How does a small protein grip a surface where greasy patches sit right beside charges? This site on the [ribosomal protein bS18]-alanine N-acetyltransferase of Peptoniphilus mixes aromatic and aliphatic side chains with acids, a histidine and an arginine. Covering the oily parts releases water, but burying a polar group without a partner costs energy.

The target sequence: MKKITRIANKKDVDAIYEIEVENFEFPWSKNSIENAIVKDDLQDIIITEVDRKIVGYISYMIVFDEIHIANVAVKSEFRGQKISLDLFDFLTKMADEKKLKITLEVEEKNKIAFNLYRKYNFKILGKRNDYYGIDRDAYIMWRE

The starting design, a 64-residue helical minibinder: GYRRYSNEEARDILERLKARAEEDPRFALKMARSILFPLEETGADEEVIQEYRDFIAELEERLQ

Backbone model:
Amino acid sequence: MKKITRIANKKDVDAIYEIEVENFEFPWSKNSIENAIVKDDLQDIIITEVDRKIVGYISYMIVFDEIHIANVAVKSEFRGQKISLDLFDFLTKMADEKKLKITLEVEEKNKIAFNLYRKYNFKILGKRNDYYGIDRDAYIMWRE
Amino acid sequence: GYRRYSNEEARDILERLKARAEEDPRFALKMARSILFPLEETGADEEVIQEYRDFIAELEERLQ
Repeated sequence: MKKITRIANKKDVDAIYEIEVENFEFPWSKNSIENAIVKDDLQDIIITEVDRKIVGYISYMIVFDEIHIANVAVKSEFRGQKISLDLFDFLTKMADEKKLKITLEVEEKNKIAFNLYRKYNFKILGKRNDYYGIDRDAYIMWRE
Repeated sequence: GYRRYSNEEARDILERLKARAEEDPRFALKMARSILFPLEETGADEEVIQEYRDFIAELEERLQ
């Protein structure tokens, strides 16, 4: 089993879209994914391949010296195979090399995601009440 | 913590998000919310904060 994590390119658009459709009620269009990869200099997408199949990604926007994570998604059949660790290893290494900070929002009740982010030295900077709906609060997390 | 954005910097990002919202309003909403938090925490001008809040409210209404 060969895993590769890298910056997405134009050929990855269809595969990213398939993951979007699986994970989100309102997925990005293929055109929007392509524009994020090719045209928008503030956006990028990191993907992980397993045996040449794209199985997960992080999408984000860079604002000055801050990475603002938009989405993290893994194909359902690859969950439990530590794909998010491969994604975050790449992201945090890149951030450290470029001296970028990282920020994200995570639902308070999402203990699995919260524990992952703590492993990568994210800390809580704040909390937004009802961010995802009534009684669905978000932590705002930050990594130096 | 967060770097404080100038009014010009915050407005430039907002204009890019408004353009993005034409094709991808949910991404634009998520990013606008993500930027609003540091604006509030670093004490940006209330006029700029309100511009972000207005944009967010418009997108929330469109997407409900």

All structures and effects here are computed predictions, and real binding may differ. Each candidate is compared with the parent sequence, the best design up to that point. Changes always refer to the binder.

## Candidate 1

What does R3L+F27M+E40D do?

Prediction: The effect is strongly negative. Binder position 3 lets go of target F64 and E66, and position 40 loses its salt bridge to target R128. Methionine at 27 keeps the phenylalanine's contacts with target W28 and A70, but not Q43. Any of these losses could matter.

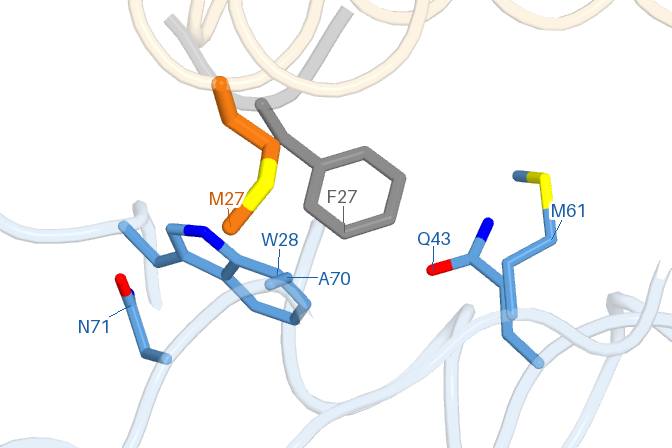
F27M near target W28, Q43 and A70, with the old side chain gray, the new one orange and target residues blue. Dashes in these pictures mark polar contacts in a single prediction; a bond that most other predictions lack is treated as absent in the text.

## Candidate 2

How does R20N+E40D fare?

Prediction: The effect is neutral, so the parent sequence stays. The hydrogen bond to target Q43 and the salt bridge to R128 disappear, while binder R26 pairs with target E20. The lost links may be dispensable, or compensated.

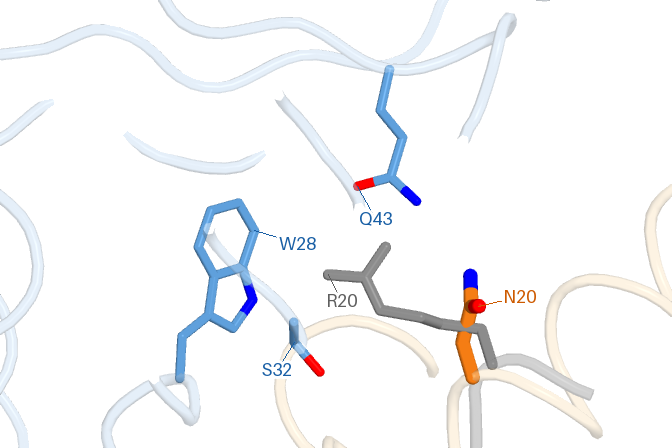
R20N beside target W28, S32 and Q43.

## Candidate 3

What about R20T+R26I+F27M?

Prediction: The result is negative. Isoleucine still rests against target F26, but threonine only grazes target Q43 and methionine misses it. A looser hold on that glutamine may be the cost.

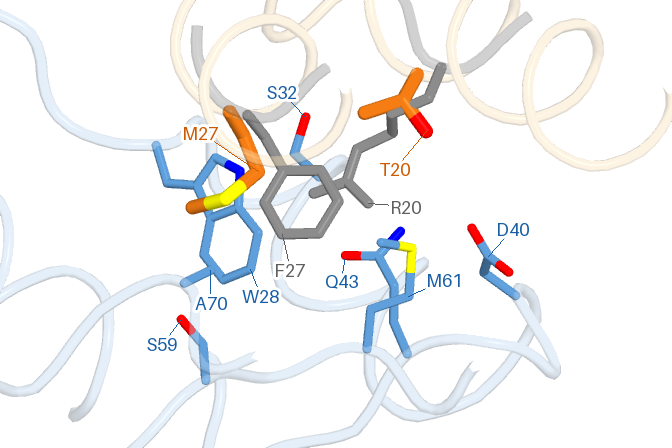
F27M and R20T around target W28, Q43 and M61.

## Candidate 4

What follows from E23D+R26L+E40N?

Prediction: A large negative effect. Each replacement is shorter, and the binder gives up its hydrogen bond to target N31, close packing against F26 and the salt bridge to R128. Their individual costs cannot be separated.

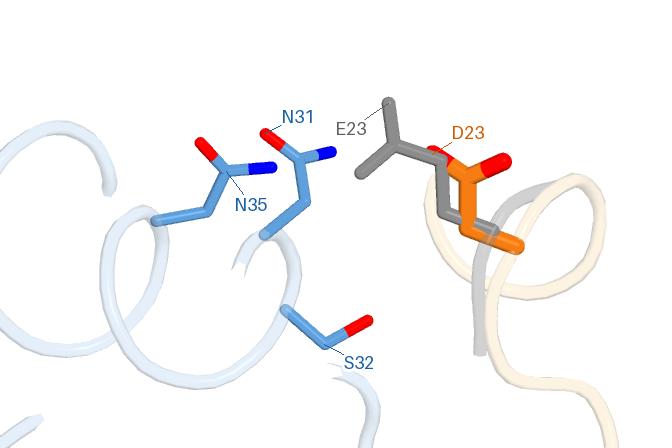
E23D near target N31, S32 and N35.

## Candidate 5

How does the design respond to Y2K+E9K+S34D?

Prediction: Very negatively. Lysine at 2 abandons the tyrosine's seat on target T103, L125 and W142. Binder S34 had hydrogen bonded to target H68 and E105; aspartate pairs with target R128 but sits near E105, which probably repels it. Position 9 still meets target F64.

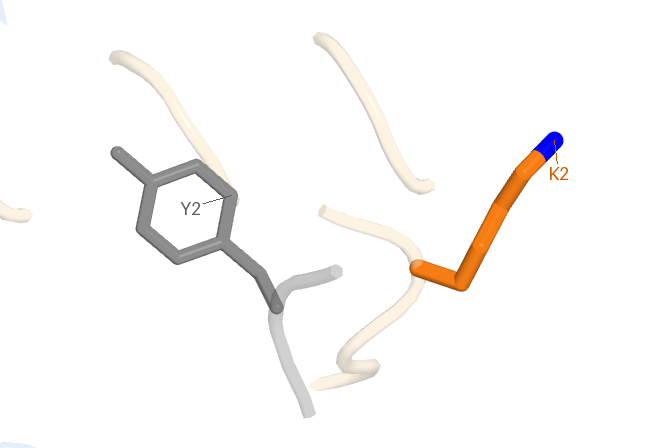
Y2K, with the old binder overlaid on the new pose.

## Candidate 6

Where does Y2H+R20K lead?

Prediction: The effect is positive, and both changes enter the parent sequence. In the binder's opening loop, histidine keeps a ring against target L125 and W142 while hydrogen bonding to E66 instead of T103. On the first helix, lysine retains the bond to target Q43 and adds a salt bridge to D40. Either change could supply the gain.

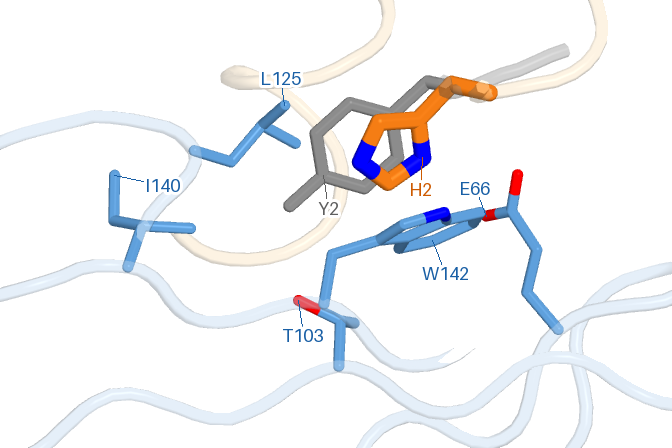
Y2H among target E66, T103, L125 and W142.

## Candidate 7

What happens with M31V+L36Y?

Prediction: The outcome is strongly negative. From the binder's second helix, M31 spans target M61, H68 and A70, whereas valine reaches only H68, probably leaving a gap. The new tyrosine finds no lasting partner.

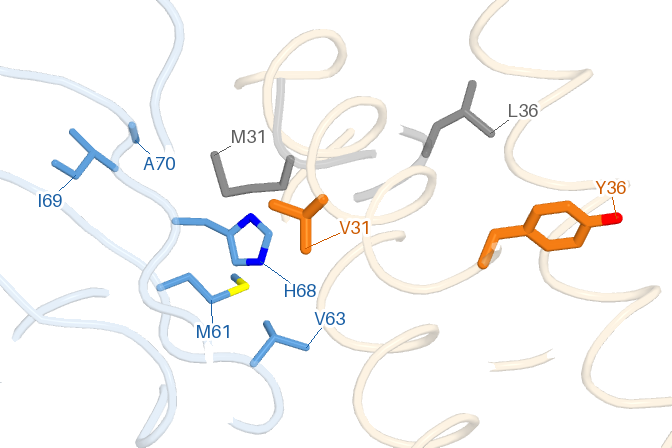
M31V and L36Y with target M61, H68 and A70.

## Candidate 8

What is the effect of E9S+S34D?

Prediction: Strongly negative. In the parent sequence, E9 lies against target F64 and S34 bonds to target H68. The candidate cannot be placed reliably, so its contacts are unknown, though an acid near target E105 is again a suspect.

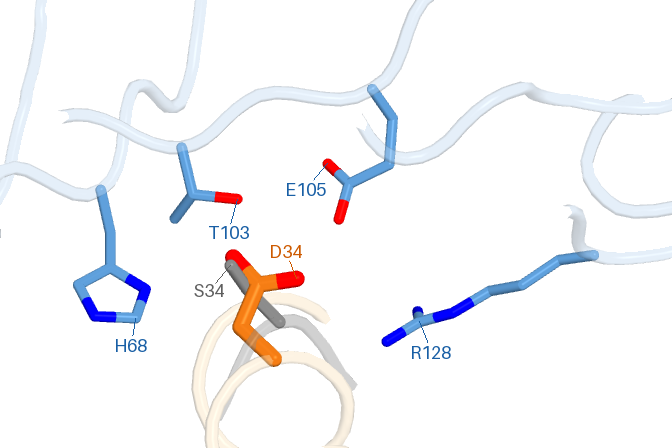
S34D near target H68, E105 and R128.

## Candidate 9

How does E23G+D24L+M31E compare?

Prediction: It comes out negative. Glycine drops the hydrogen bonds to target N31 and N35, and leucine trades a bond to target S32 for packing there and on W28. Glutamate at 31 bonds to target H68 but leaves A70, and burying its charge may be costly.

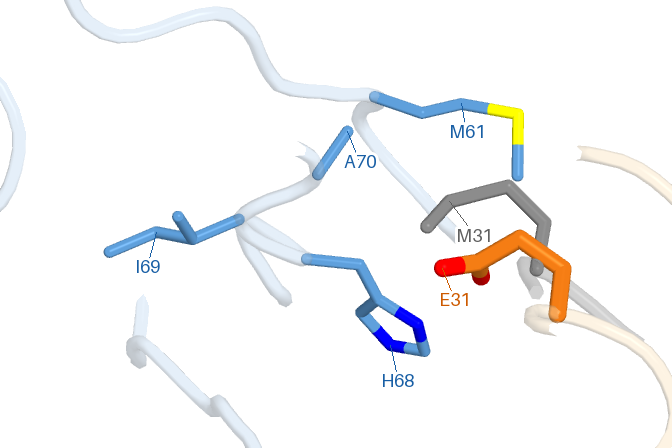
M31E beside target M61, H68 and A70.

## Candidate 10

What comes of F27D+E41M?

Prediction: The effect is large and negative. Binder F27 nestles among target W28, Q43, M61 and A70, while aspartate holds only W28. Binder position 41 has no stable contact before or after, making the missing ring the likelier cause.

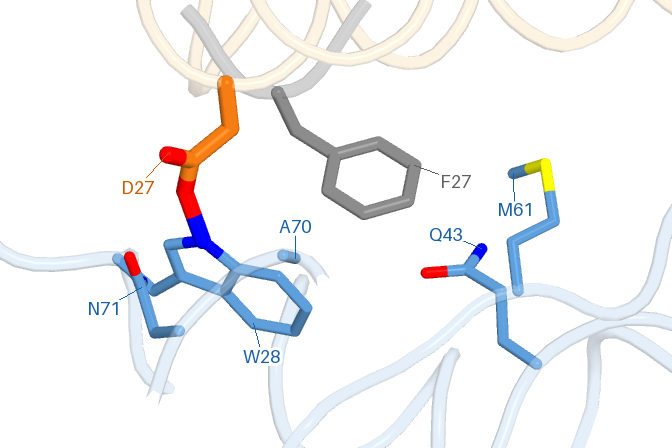
F27D among target W28, Q43, M61 and A70.

## Candidate 11

And S34L+F37L?

Prediction: Sharply negative. The binder shifts, and position 34 leaves target H68 for D40, L42 and Q43. Leucine at 37 loses the ring's hold on target L125, G126 and I140. One or both original residues probably help position the second helix.

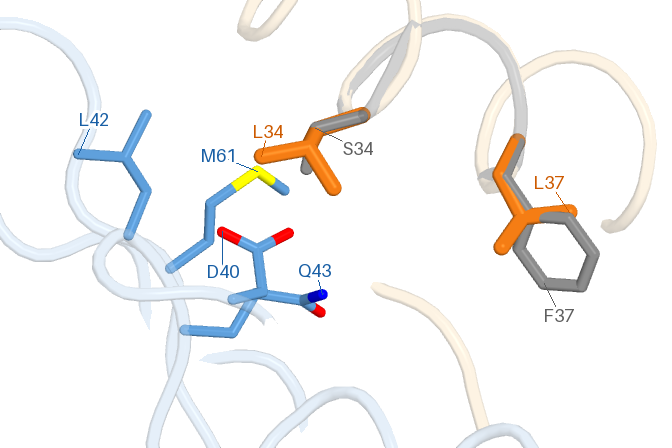
S34L and F37L with target D40, L42 and Q43, the old binder overlaid on the new pose.

## Candidate 12

What does G1R+S34E bring?

Prediction: A strongly negative effect. The parent sequence bonds to target E144 through its G1 backbone and to target H68 through S34. No trustworthy arrangement emerges for the candidate, so contacts cannot explain the result.

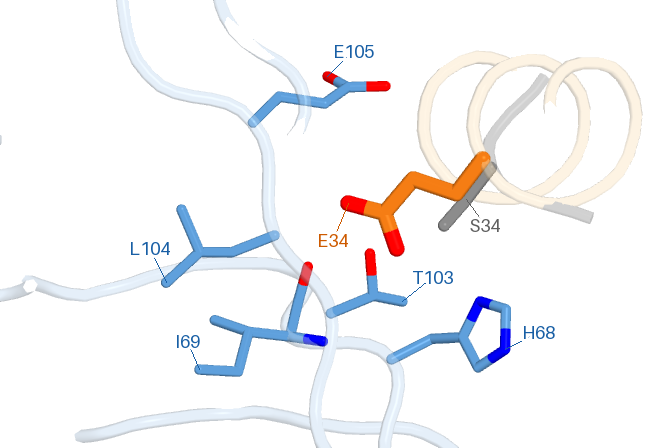
S34E near target H68, T103 and E105.

## Candidate 13

How does E23D+F37N turn out?

Prediction: The effect is negative. Aspartate loses the bonds to target N31 and N35. Asparagine bonds to target E105 and R128 and still touches I140, but uncovers L125 and G126. Polar links may be a poor substitute for a broad ring here.

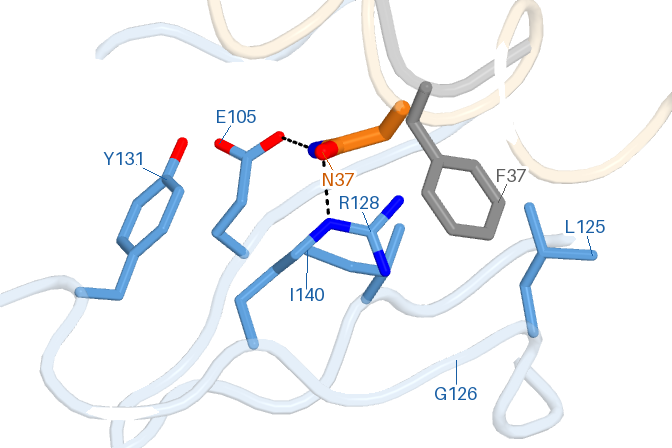
F37N among target E105, L125, R128 and I140.

## Candidate 14

What happens with Y5L+E23D+D24N?

Prediction: The effect is positive, making this the parent sequence. Leucine keeps only target F64, and aspartate loses the bonds to target N31 and N35. However, binder N24, in the loop between helices, packs against and bonds to target W28. Binder H2 also bonds to target T103, the R3 backbone to target E66, and R26 pairs with target E20. These gains may outweigh the losses, though no single change can be credited.

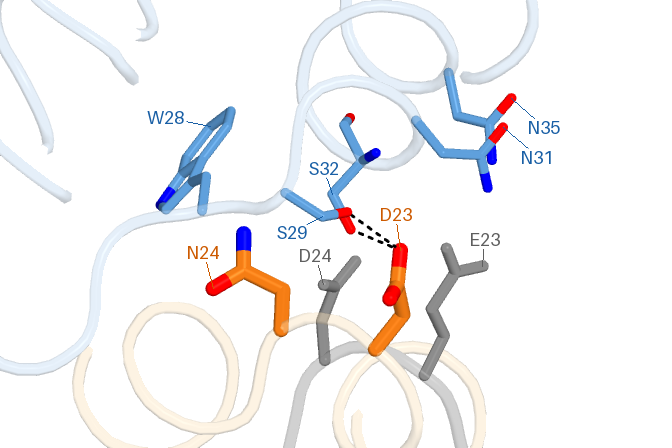
E23D and D24N near target W28, N31 and S32.

## Candidate 15

Where does I13E+K20N+F27H lead?

Prediction: To a strongly negative result. The binder moves, with its new glutamate near the like charge of target D40 and the lysine's salt bridge to that residue gone. Histidine bonds to target W28 and Q43 but leaves M61 and A70, suggesting it is too polar for this spot.

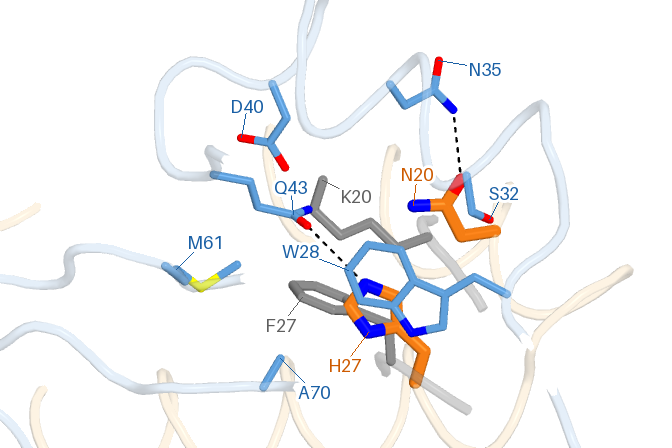
F27H and K20N around target W28, N35, D40 and Q43.

## Candidate 16

What about H2F+R26A+E40R?

Prediction: The net effect is negative. Phenylalanine packs against target T103 but cannot hydrogen bond to it, and alanine gives up target E20 and F24. Arginine at 40 faces target R128, probably turning attraction into repulsion.

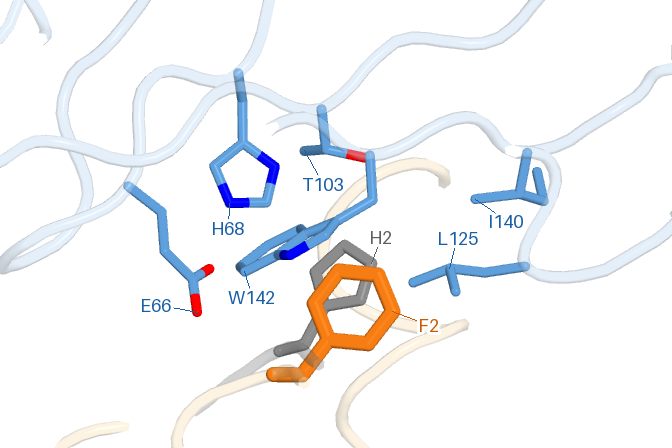
H2F beside target T103, L125 and W142.

## Candidate 17

How does R3L+K20Q fare?

Prediction: The effect is strongly negative. Leucine preserves the contacts with target F64 and E66. Glutamine bonds to target D40 and Q43 without the lysine's charge, while binder R16 gains salt bridges. These contacts do not explain so large a drop.

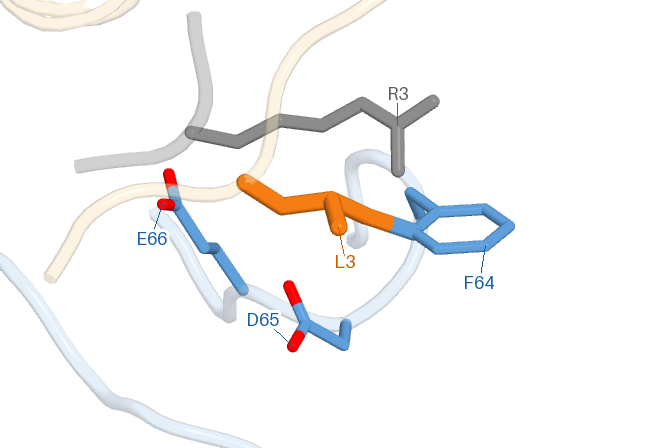
R3L near target F64, D65 and E66.

## Candidate 18

What does R26W+R33M+S34Y do?

Prediction: It has a large negative effect. Tryptophan loses the salt bridge to target E20, and position 33 moves from target Y131 to R128. Tyrosine still meets target H68 and E105, but the binder shifts and its H2 leaves target T103 and W142. Extra bulk at 34 may contribute.

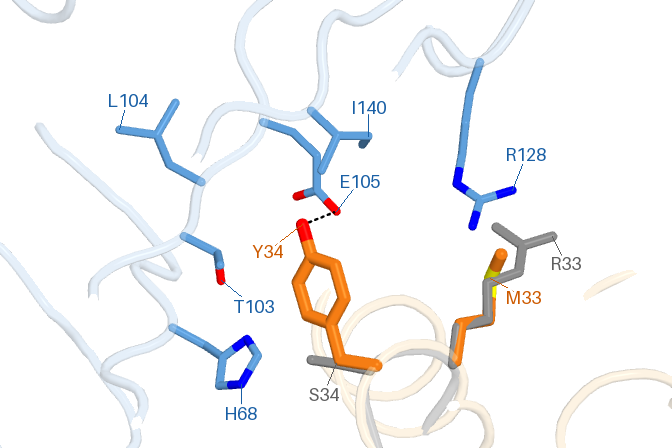
S34Y and R33M with target H68, E105 and R128, the old binder overlaid on the new pose.

## Candidate 19

What follows from R3L+M31N?

Prediction: The outcome is strongly negative. Asparagine retains target M61 but loses H68 and A70, consistent with a need for a longer, nonpolar side chain. Leucine stays in contact, yet every candidate carrying R3L drops sharply, so it may share the blame.

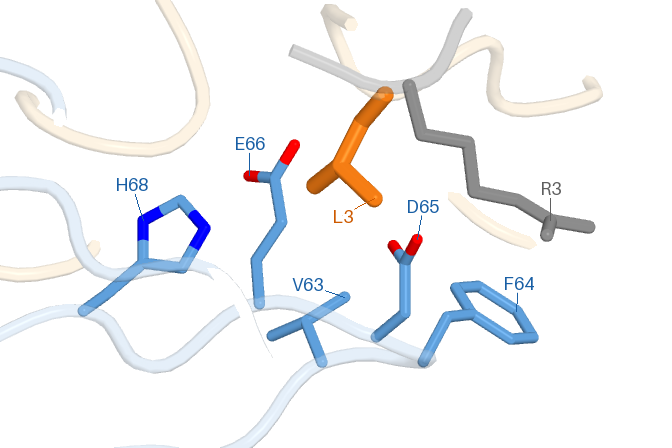
R3L beside target V63, F64 and E66.

## What the target wants

The best predicted design is candidate 14, carrying Y2H+Y5L+R20K+E23D+D24N relative to the start: GHRRLSNEEARDILERLKAKAEDNPRFALKMARSILFPLEETGADEEVIQEYRDFIAELEERLQ

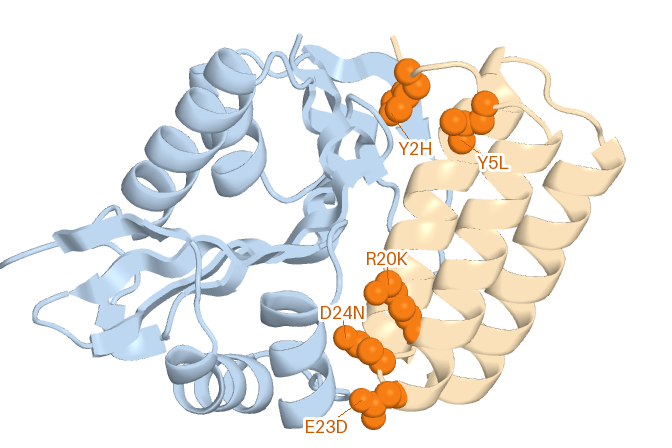
The final complex, with the target pale blue, the binder pale orange and changed side chains as orange spheres.

The predictions favor a nonpolar core on the binder's second helix: phenylalanine at 27 against target W28, M61 and A70, methionine at 31 across target M61, H68 and A70, and phenylalanine at 37 over target L125 and I140. Among them, position 34 appears to need a small, neutral hydrogen bonder such as serine, facing target H68 and E105.

Around that core, they favor a hydrogen-bonding ring at binder position 2, arginine at 3, lysine at 20 near target D40, asparagine at 24 beside target W28, and arginine at 26 near target E20. They disfavor smaller or polar replacements at 27, 31 and 37, acids or bulk at 34, leucine at 3, and like charges beside target D40 or R128. Because the changes always come in groups, each preference remains an inference.